Designing a minibinder against a LexA repressor DNA-binding domain-containing protein

The target is a LexA repressor DNA-binding domain-containing protein from unclassified Candidatus Saccharibacteria.

Target sequence: MADRSSKKQRELLLFIDGFIKGNGYGPSYREVMRALGYKSVSTVAIHVNGLIEKGYLRKKDHSARSIEVVTLQDEVAPNTEPKASSAVTQLEEEIQRRLSASGRNEKEISILIEAATILGSKKVEDFRRDLAS

Starting binder sequence: PPPSSSLSSSSARIFVRAFATEMARDLSRRGGNPAAARRILRRYARFVRSPDFQEAFGGEASKLMKAIVRAFALIFGIDEEEVEEEEEEEEEED

Co-folded model of the target and the binder:
């Protein structure tokens, strides 16, 4: 029961975090409602308030776009240091593993390299060179 | 002027990176078995394919995020078709 609500709240948190990172400000409740398929802005407000009560979100002020994500586990300010573990790192490790293995699947490795390119890996040119070898 | 589809390419990349970071974190923490990883990947795939998401962020972000979900499915040994399956359990939401 609570897990169903947590699932919706988790989607909400992901959307809000991504929206803020992409736009520089929080989404309005109507934007959230439309993006995530909620029936009404009242439902969005309930879930946002739940995340605020849990400490995952806060409102900076009374404006419609003041929602912020609380980064309690980030003792290091993310904007001052690169993240140590990330999607990029996982992709780079897997690409390297598959490039080093016998019996390469070039199609699958290319898919991983494409994703690494999207995420800004600095190793993509090395990977592409190794794949072509 | 309405902000629909106004997300720039660089804003799309920032959002896509945040999405990928959260998905990779979930897979590391909760996707320790294939069934769990499959559920996590399907949920993220469904989220980015939703019409409301595409209206809010544009098709560019959706396309990039689909490519990333596909790549992580490969890392976890999950077929692309299994990730692309729709409405597994989402129809049970109220």
């Amino acid at each position: 029961m609570a897990d169903r609500s947590s699932k919706k709240q988790r989607e909400l948190l992901l959307f809000i975090d991504g929206f803020i990172k992409g736009n520089g400000y929080g989404p309005s409740y109507r934007e959230v409602m439309r993006a995530l398929g909620y029936k009404s802005v009242s439902t969005v407000a309930i879930h946002v308030n739940g995340l605020i009560e849990k400490g995952y979100l806060r409102k900076k002020d009374h404006s419609a776009r003041s929602i912020e994500v609380v980064t309690l586990q980030d003792e290091v300010a993310p904007n001052t240091e690169p993240k140590a573990s990330s999607a990029v790192t996982q992709l780079e490790e897997e690409i390297q593993r598959r490039l080093s293995a016998s019996g390469r699947n070039e199609k699958e490795i290319s898919i991983l390299i494409e994703a690494a390119t999207i995420l800004g890996s600095k190793k993509v040119e090395d990977f592409r060179r190794d794949l072509a070898s | 002027p309405p902000p629909s589809s106004s997300l720039s390419s660089s804003s799309a990349r920032i959002f896509v990176r945040a999405f990928a970071t959260e998905m990779a974190r979930d897979l590391s923490r909760r996707g320790g078995n294939p069934a769990a990883a499959r559920r996590i990947l399907r949920r993220y795939a469904r989220f980015v394919r939703s019409p409301d998401f595409q209206e809010a962020f544009g098709g560019e972000a959706s396309k990039l995020m689909k490519a990333i979900v596909r790549a992580f499915a490969l890392i976890f040994g999950i077929d692309e078709e299994e990730v692309e399956e729709e409405e597994e359990e989402e129809e049970e939401e109220d």

All structures and binding effects described here are predicted by computation, not measured.

1. What happens when binder Gln54 is swapped to Asn, Ile68 to Leu and Leu74 to Ala? Result: The variant is predicted to bind much more weakly, so the starting design remains the running best. Originally, in binder helix 4, Ile68 rests against target Ala115, Ile118 and Leu119, and Leu74 against target Glu108, Ile111 and Leu112. Alanine probably sacrifices hydrophobic packing, but the variant cannot be placed reliably enough to tell.

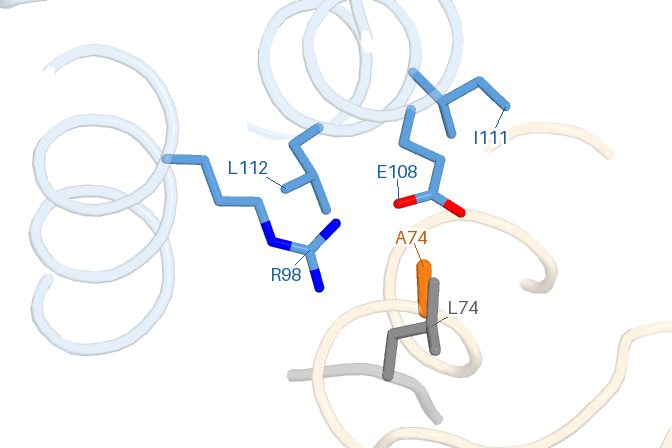
Leu74 to Ala beside target Arg98, Glu108, Ile111 and Leu112, with the old side chain gray, the new orange and target residues blue. Here and below, any dashes link polar atoms that lie close in one sampled model; a bond that most other predictions lack is treated as absent in the text.

2. What follows from swapping Ile14 to Met, Arg30 to Glu and Arg43 to Glu? Result: Predicted affinity is about the same, and the swaps are dropped. Position 30 no longer holds a positive charge near target Arg10, nor position 43 near target Lys7. However, salt bridges to target Glu11 and Arg10 disappear, perhaps cancelling the relief from repulsion.

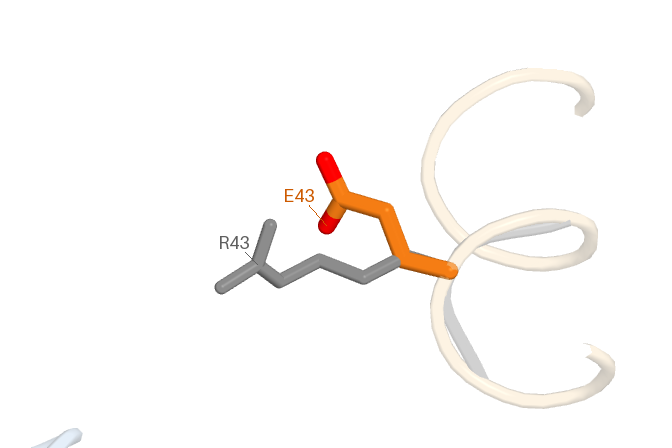
Arg43 to Glu, with the old binder overlaid on the new pose and no target residue near enough to draw.

3. How does the binder respond to Ala67 to Met, Phe72 to Pro and Glu93 to Phe? Result: These swaps are expected to reduce affinity greatly and are discarded. Phe72 had nestled against target Ala87, Gln90 and Leu91. No dependable pose emerges, but proline plausibly both removes that aromatic packing and disrupts helix 4.

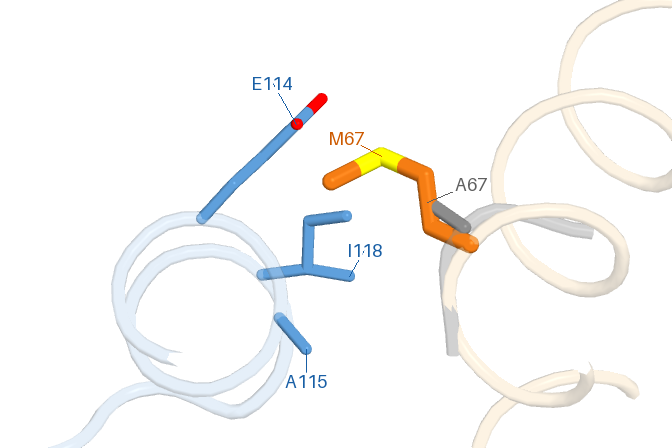
Ala67 to Met, overlaid on the earlier pose beside target Glu114, Ala115 and Ile118.

4. What comes of Phe53 to Ile and Leu64 to Gln? Result: This design is predicted to bind more tightly and becomes the running best, carrying both swaps forward. Position 53, in helix 3, gives up a faint contact with target Ala35, while Gln64 lies against target Ile118 as leucine did. The binder shifts and loses packing with target Arg34 and Leu36, so the contacts do not explain the gain.

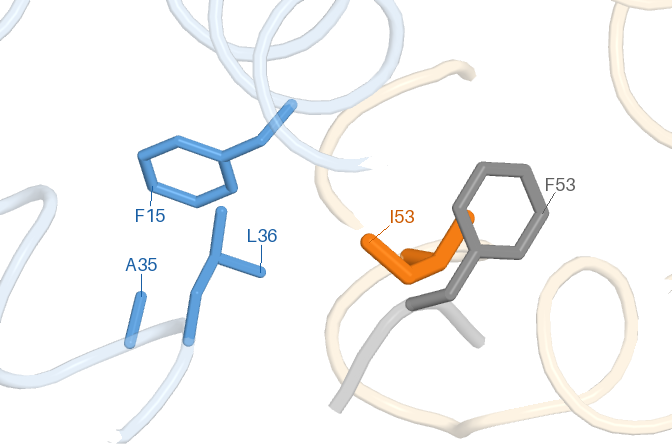
Phe53 to Ile beside target Phe15, Ala35 and Leu36.

5. What about Arg13 to Lys, Asp26 to Trp and Gln64 to Ser? Result: Expected affinity hardly moves, and the running best stands. Asp26 has no stable partner in the current pose, and tryptophan only grazes target Arg10 and Leu14. Ser64 still meets target Ile118, suggesting that this contact tolerates a small side chain.

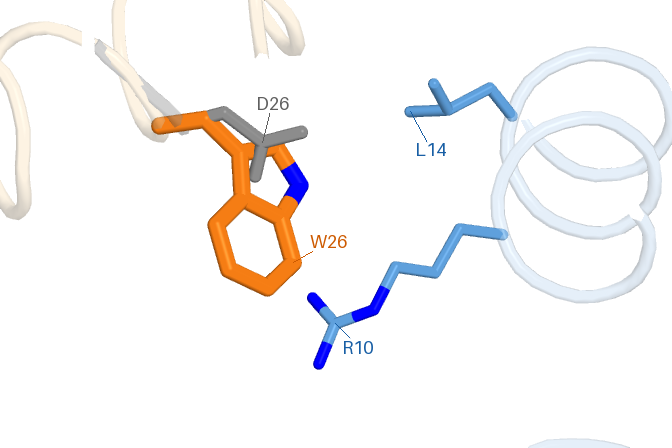
Asp26 to Trp near target Arg10 and Leu14, with the old binder overlaid on the new pose.

6. What do Ile68 to Leu and Leu74 to Ala do as a pair? Result: They are expected to reduce affinity and are not kept. Leu68 retains target Leu119 and adds Ala115. Ala74 keeps the backbone hydrogen bond to target Arg98, which needs no particular side chain, but loses target Glu108, Ile111 and Leu112. That missing packing is the likelier cause.

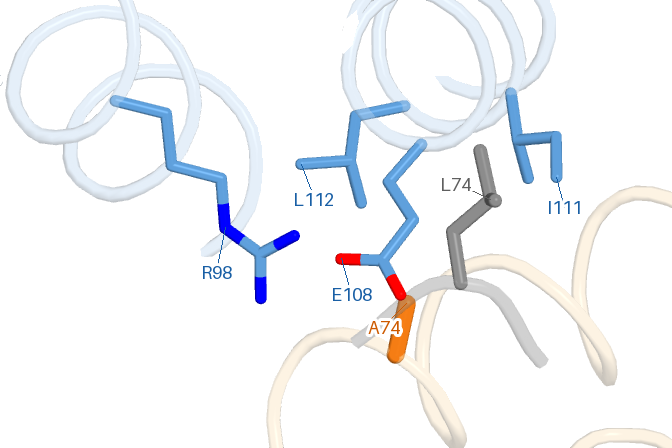
Leu74 to Ala beside target Arg98, Glu108, Ile111 and Leu112.

7. How do Ala24 to Lys and Arg30 to Lys fare? Result: Predicted binding is essentially unchanged, so neither stays. In helix 1, Lys24 extends alanine's contact with target Ala87 to Ser86 and Gln90, hydrogen bonding to the latter. Meanwhile binder Arg17 loses its hydrogen bond to the backbone of target Leu119, possibly an even trade.

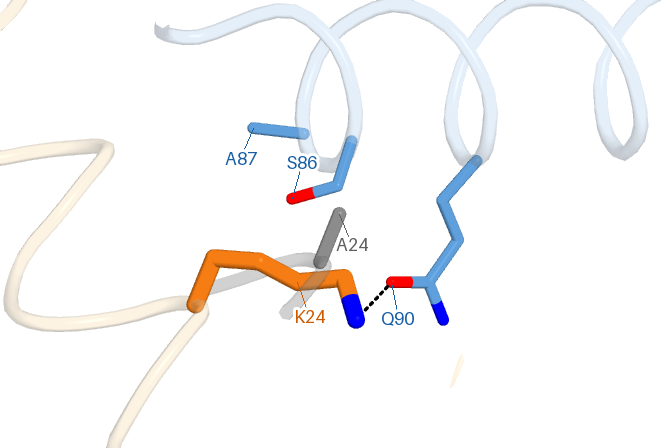
Ala24 to Lys beside target Ser86, Ala87 and Gln90.

8. What is the effect of Phe47 to Glu, Ala67 to Val and Ile68 to Phe? Result: Affinity is expected to stay similar, and the running best holds. The larger Val67 and Phe68 pack more fully around target Ala115 and Ile118, and Glu47 forms a salt bridge with target Arg10. Losing the Arg17 hydrogen bond and Ala20 packing at target Leu119 may offset these additions.

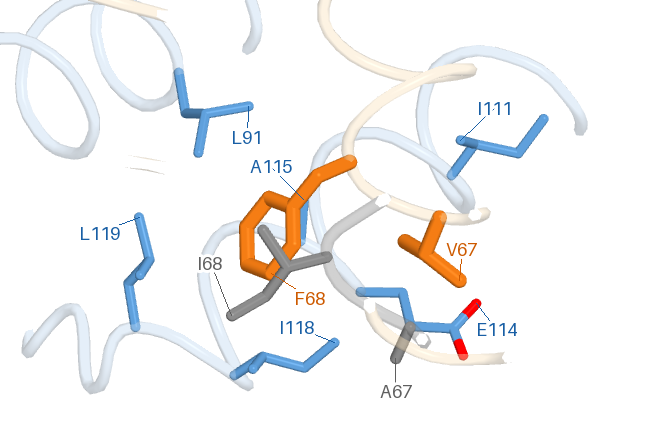
Ile68 to Phe and Ala67 to Val near target Glu114, Ala115, Ile118 and Leu119.

9. What happens with Phe15 to Trp, Phe19 to Ala and Ala61 to Glu in the binder? Result: The variant is predicted to bind more weakly and is set aside. Binder Phe15 had leaned on target Leu14, a contact that tryptophan loses. Positions 19 and 61 have no lasting target contacts before or after, though their swaps could affect the binder's own fold.

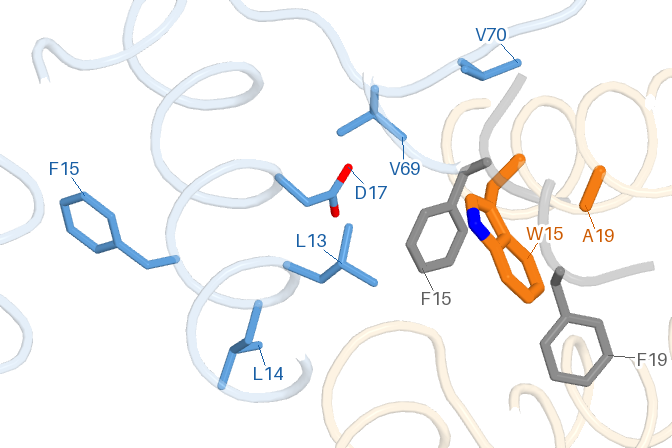
Binder Phe15 to Trp and Phe19 to Ala near target Leu13, Leu14, Phe15 and Asp17.

10. What follows from Phe19 to Met, Arg25 to Met and Leu74 to Asn in the binder? Result: A large drop in affinity is predicted, and the swaps are discarded. Of the three original residues, only Leu74 consistently engages the target. Polar asparagine probably suits target Ile111 and Leu112 poorly, although there is no trustworthy pose to confirm this.

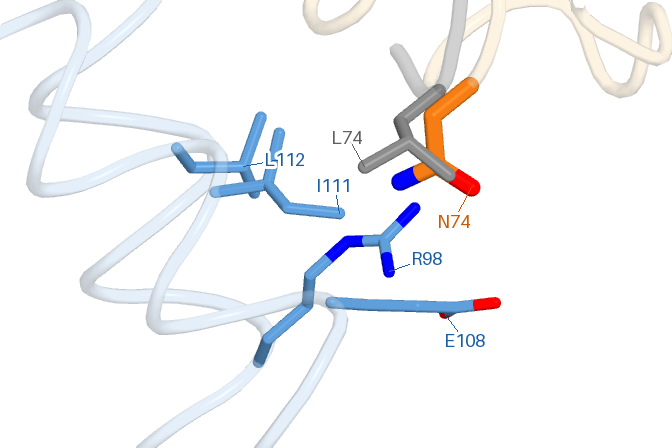
Leu74 to Asn, overlaid on the earlier pose beside target Arg98, Glu108, Ile111 and Leu112.

11. How does the binder respond to Leu7 to Phe and Ala24 to Asn? Result: It is predicted to bind about as tightly, and neither swap is kept. Position 7 remains without a regular partner. Asn24 retains target Ala87 and hydrogen bonds to target Gln90, but as in step 7, that bond brings no evident benefit.

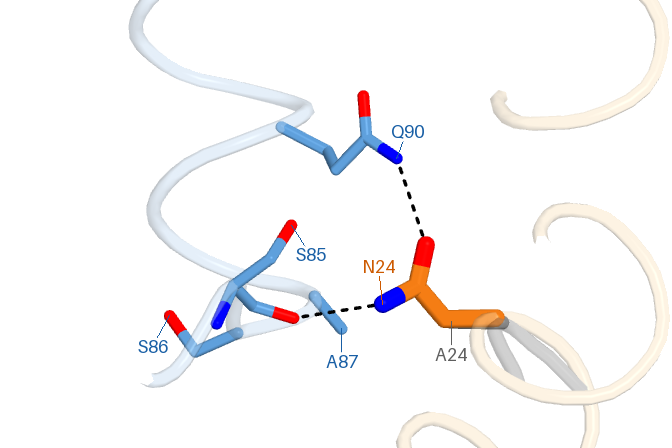
Ala24 to Asn near target Ser85, Ser86, Ala87 and Gln90, with the old binder overlaid on the new pose.

12. What comes of Ala20 to Leu, Arg43 to Glu and Asp94 to Glu? Result: This step is expected to reduce affinity sharply and is rejected. Leu20 still meets target Leu119, but binder Arg17 lets go of that residue, and Ala24 leaves target Ala87. The extra bulk may displace helix 1. Glu43 also sits near target Asp3, where like charges could repel.

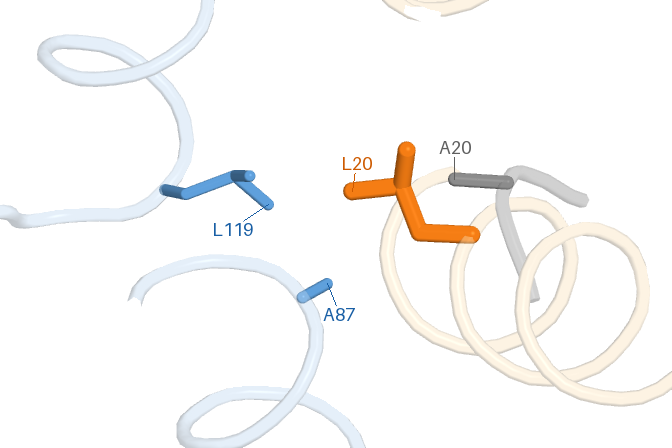
Ala20 to Leu beside target Ala87 and Leu119.

13. What about Ile14 to Val, Arg30 to Met and Leu74 to Phe? Result: Weaker binding is predicted, so the running best stays. Phe74 keeps target Arg98, Glu108 and Ile111 but misses Leu112, suggesting that a flat ring fits less well than a branched chain. Val14 also loses isoleucine's contact with target Leu72.

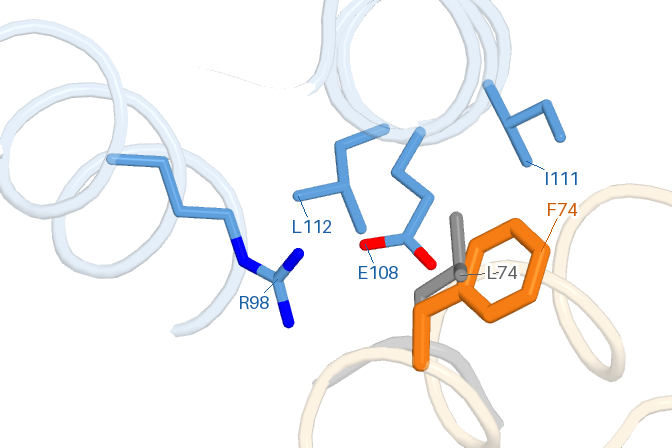
Leu74 to Phe near target Arg98, Glu108, Ile111 and Leu112, with the old binder overlaid on the new pose.

14. How do Ser10 to Arg, Thr21 to Asn and Phe57 to Tyr fare? Result: Together they are expected to enhance affinity, and all three enter the running best. Where Thr21 only brushed target Ala87, the Asn21 amide hydrogen bonds to its backbone. Binder Arg10 finds no stable partner, Tyr57 trades packing against target Leu14 for a light touch on target Phe19, and Arg17 releases target Leu119. The new hydrogen bond may help, but no variant isolates it.

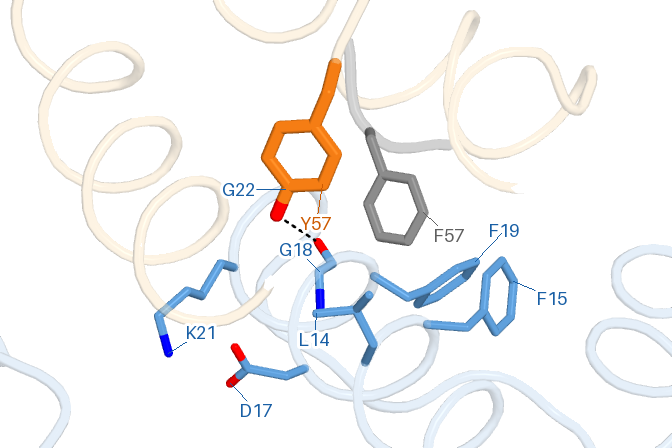
Phe57 to Tyr near target Leu14, Phe15, Gly18 and Phe19.

15. What is the effect of Leu74 to Val and Glu80 to Val? Result: Predicted affinity holds roughly level, and the swaps are dropped. Val74 preserves all of leucine's partners, including target Leu112, so a smaller branched hydrophobic residue seems adequate. Position 80, in helix 5, makes no lasting contact either way.

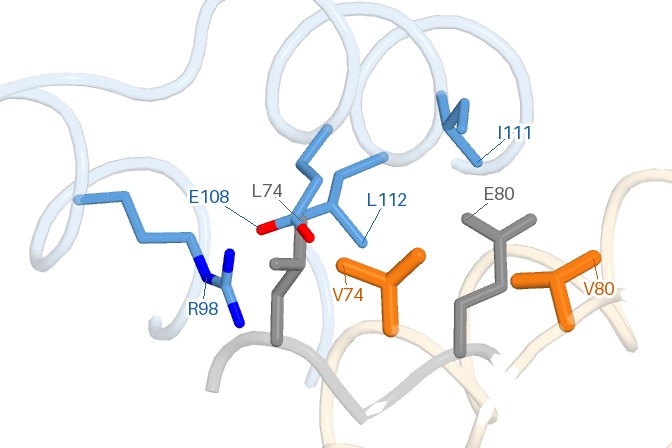
Leu74 to Val and Glu80 to Val, shown with target Arg98, Glu108, Ile111 and Leu112.

16. What happens with Arg25 to Val, Tyr57 to Glu and Leu74 to Phe? Result: The variant is predicted to bind more weakly and is not kept. Phe74 again misses target Leu112, supporting the inference from step 13, though Glu57 also loses the slight contact with target Phe19. New packing by Val25 on target Pro82 and Arg17 on target Leu119 apparently does not compensate.

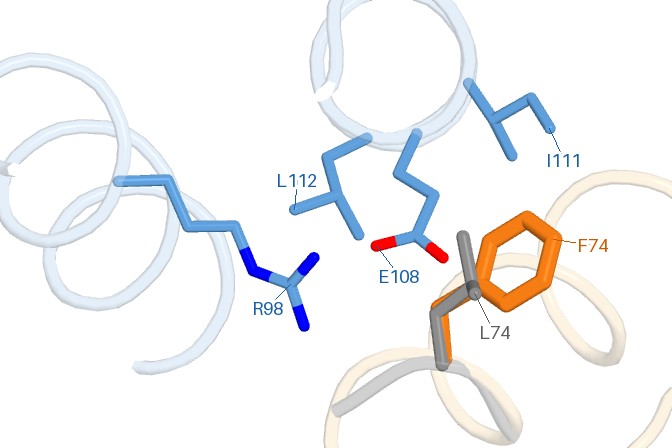
Leu74 to Phe beside target Arg98, Glu108, Ile111 and Leu112, with the old binder overlaid on the new pose.

17. What follows from Glu22 to Trp and Phe47 to Arg? Result: Little change in affinity is expected, and the running best stands. Position 47, in helix 2, loses its hold on target Leu14, while Trp22 reaches that leucine from helix 1. One aromatic ring may be standing in for another.

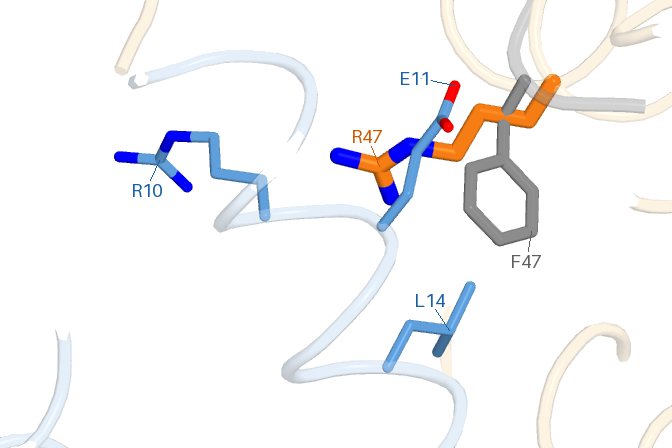
Phe47 to Arg near target Arg10, Glu11 and Leu14, with the old binder overlaid on the new pose.

18. What comes of Asn21 to Arg, Asp26 to Glu and Asp52 to Ala? Result: The variant is predicted to bind comparably and is not adopted. Arg21 exchanges the hydrogen bond to target Ala87 for packing against target Ser85. Glu26 loses the salt bridge to target Arg10 and approaches the negative target Glu11. Ala52 settles against target Phe19, which may balance those losses.

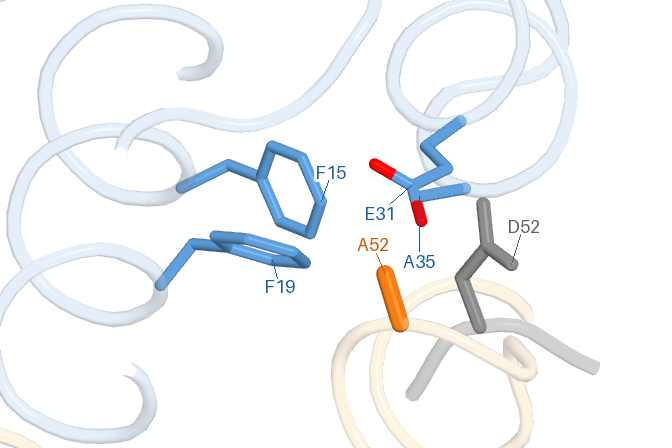
Asp52 to Ala near target Phe15, Phe19, Glu31 and Ala35.

The overall best design comes from step 14 and is predicted to bind more tightly than the start. It carries Ser10 to Arg, Thr21 to Asn, Phe53 to Ile, Phe57 to Tyr and Leu64 to Gln.

Final binder sequence: PPPSSSLSSRSARIFVRAFANEMARDLSRRGGNPAAARRILRRYARFVRSPDIQEAYGGEASKQMKAIVRAFALIFGIDEEEVEEEEEEEEEED

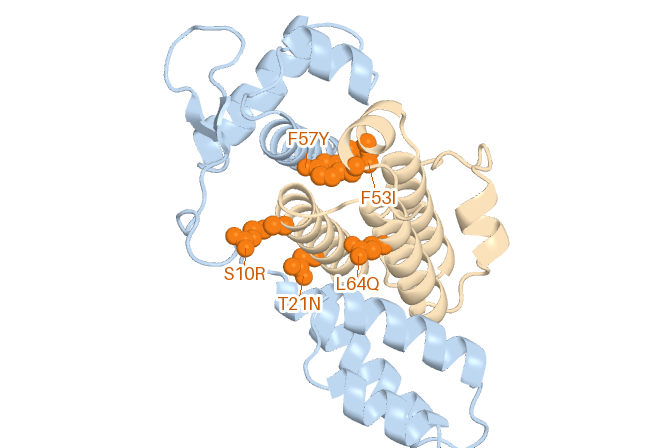
The final complex, with the target pale blue, the binder pale orange and side chains that differ from the start as orange spheres.

The predictions favor a largely hydrophobic face on binder helix 4. Ile68 meets target Leu119, Ala71 meets target Leu112, and Phe72 and Ile75 cover target Leu91, while position 64 can be polar. The clearest preference is at position 74, for a branched hydrophobic side chain, leucine or valine, that reaches both target Ile111 and Leu112.

On helix 1, they favor small Ala20 against target Leu119 and accommodate Asn21 at the backbone of target Ala87, although that hydrogen bond appears replaceable. Position 24 accepts alanine, lysine or asparagine. Binder Phe15 and Phe47 give target Leu14 aromatic cover, and Asp26 and Arg43 pair with target Arg10 and Glu11, though these contacts vary with the pose.

The swaps to avoid, each seen only alongside others, are alanine, asparagine or phenylalanine at binder position 74, proline at 72, leucine at 20, and tryptophan at 15 combined with alanine at 19.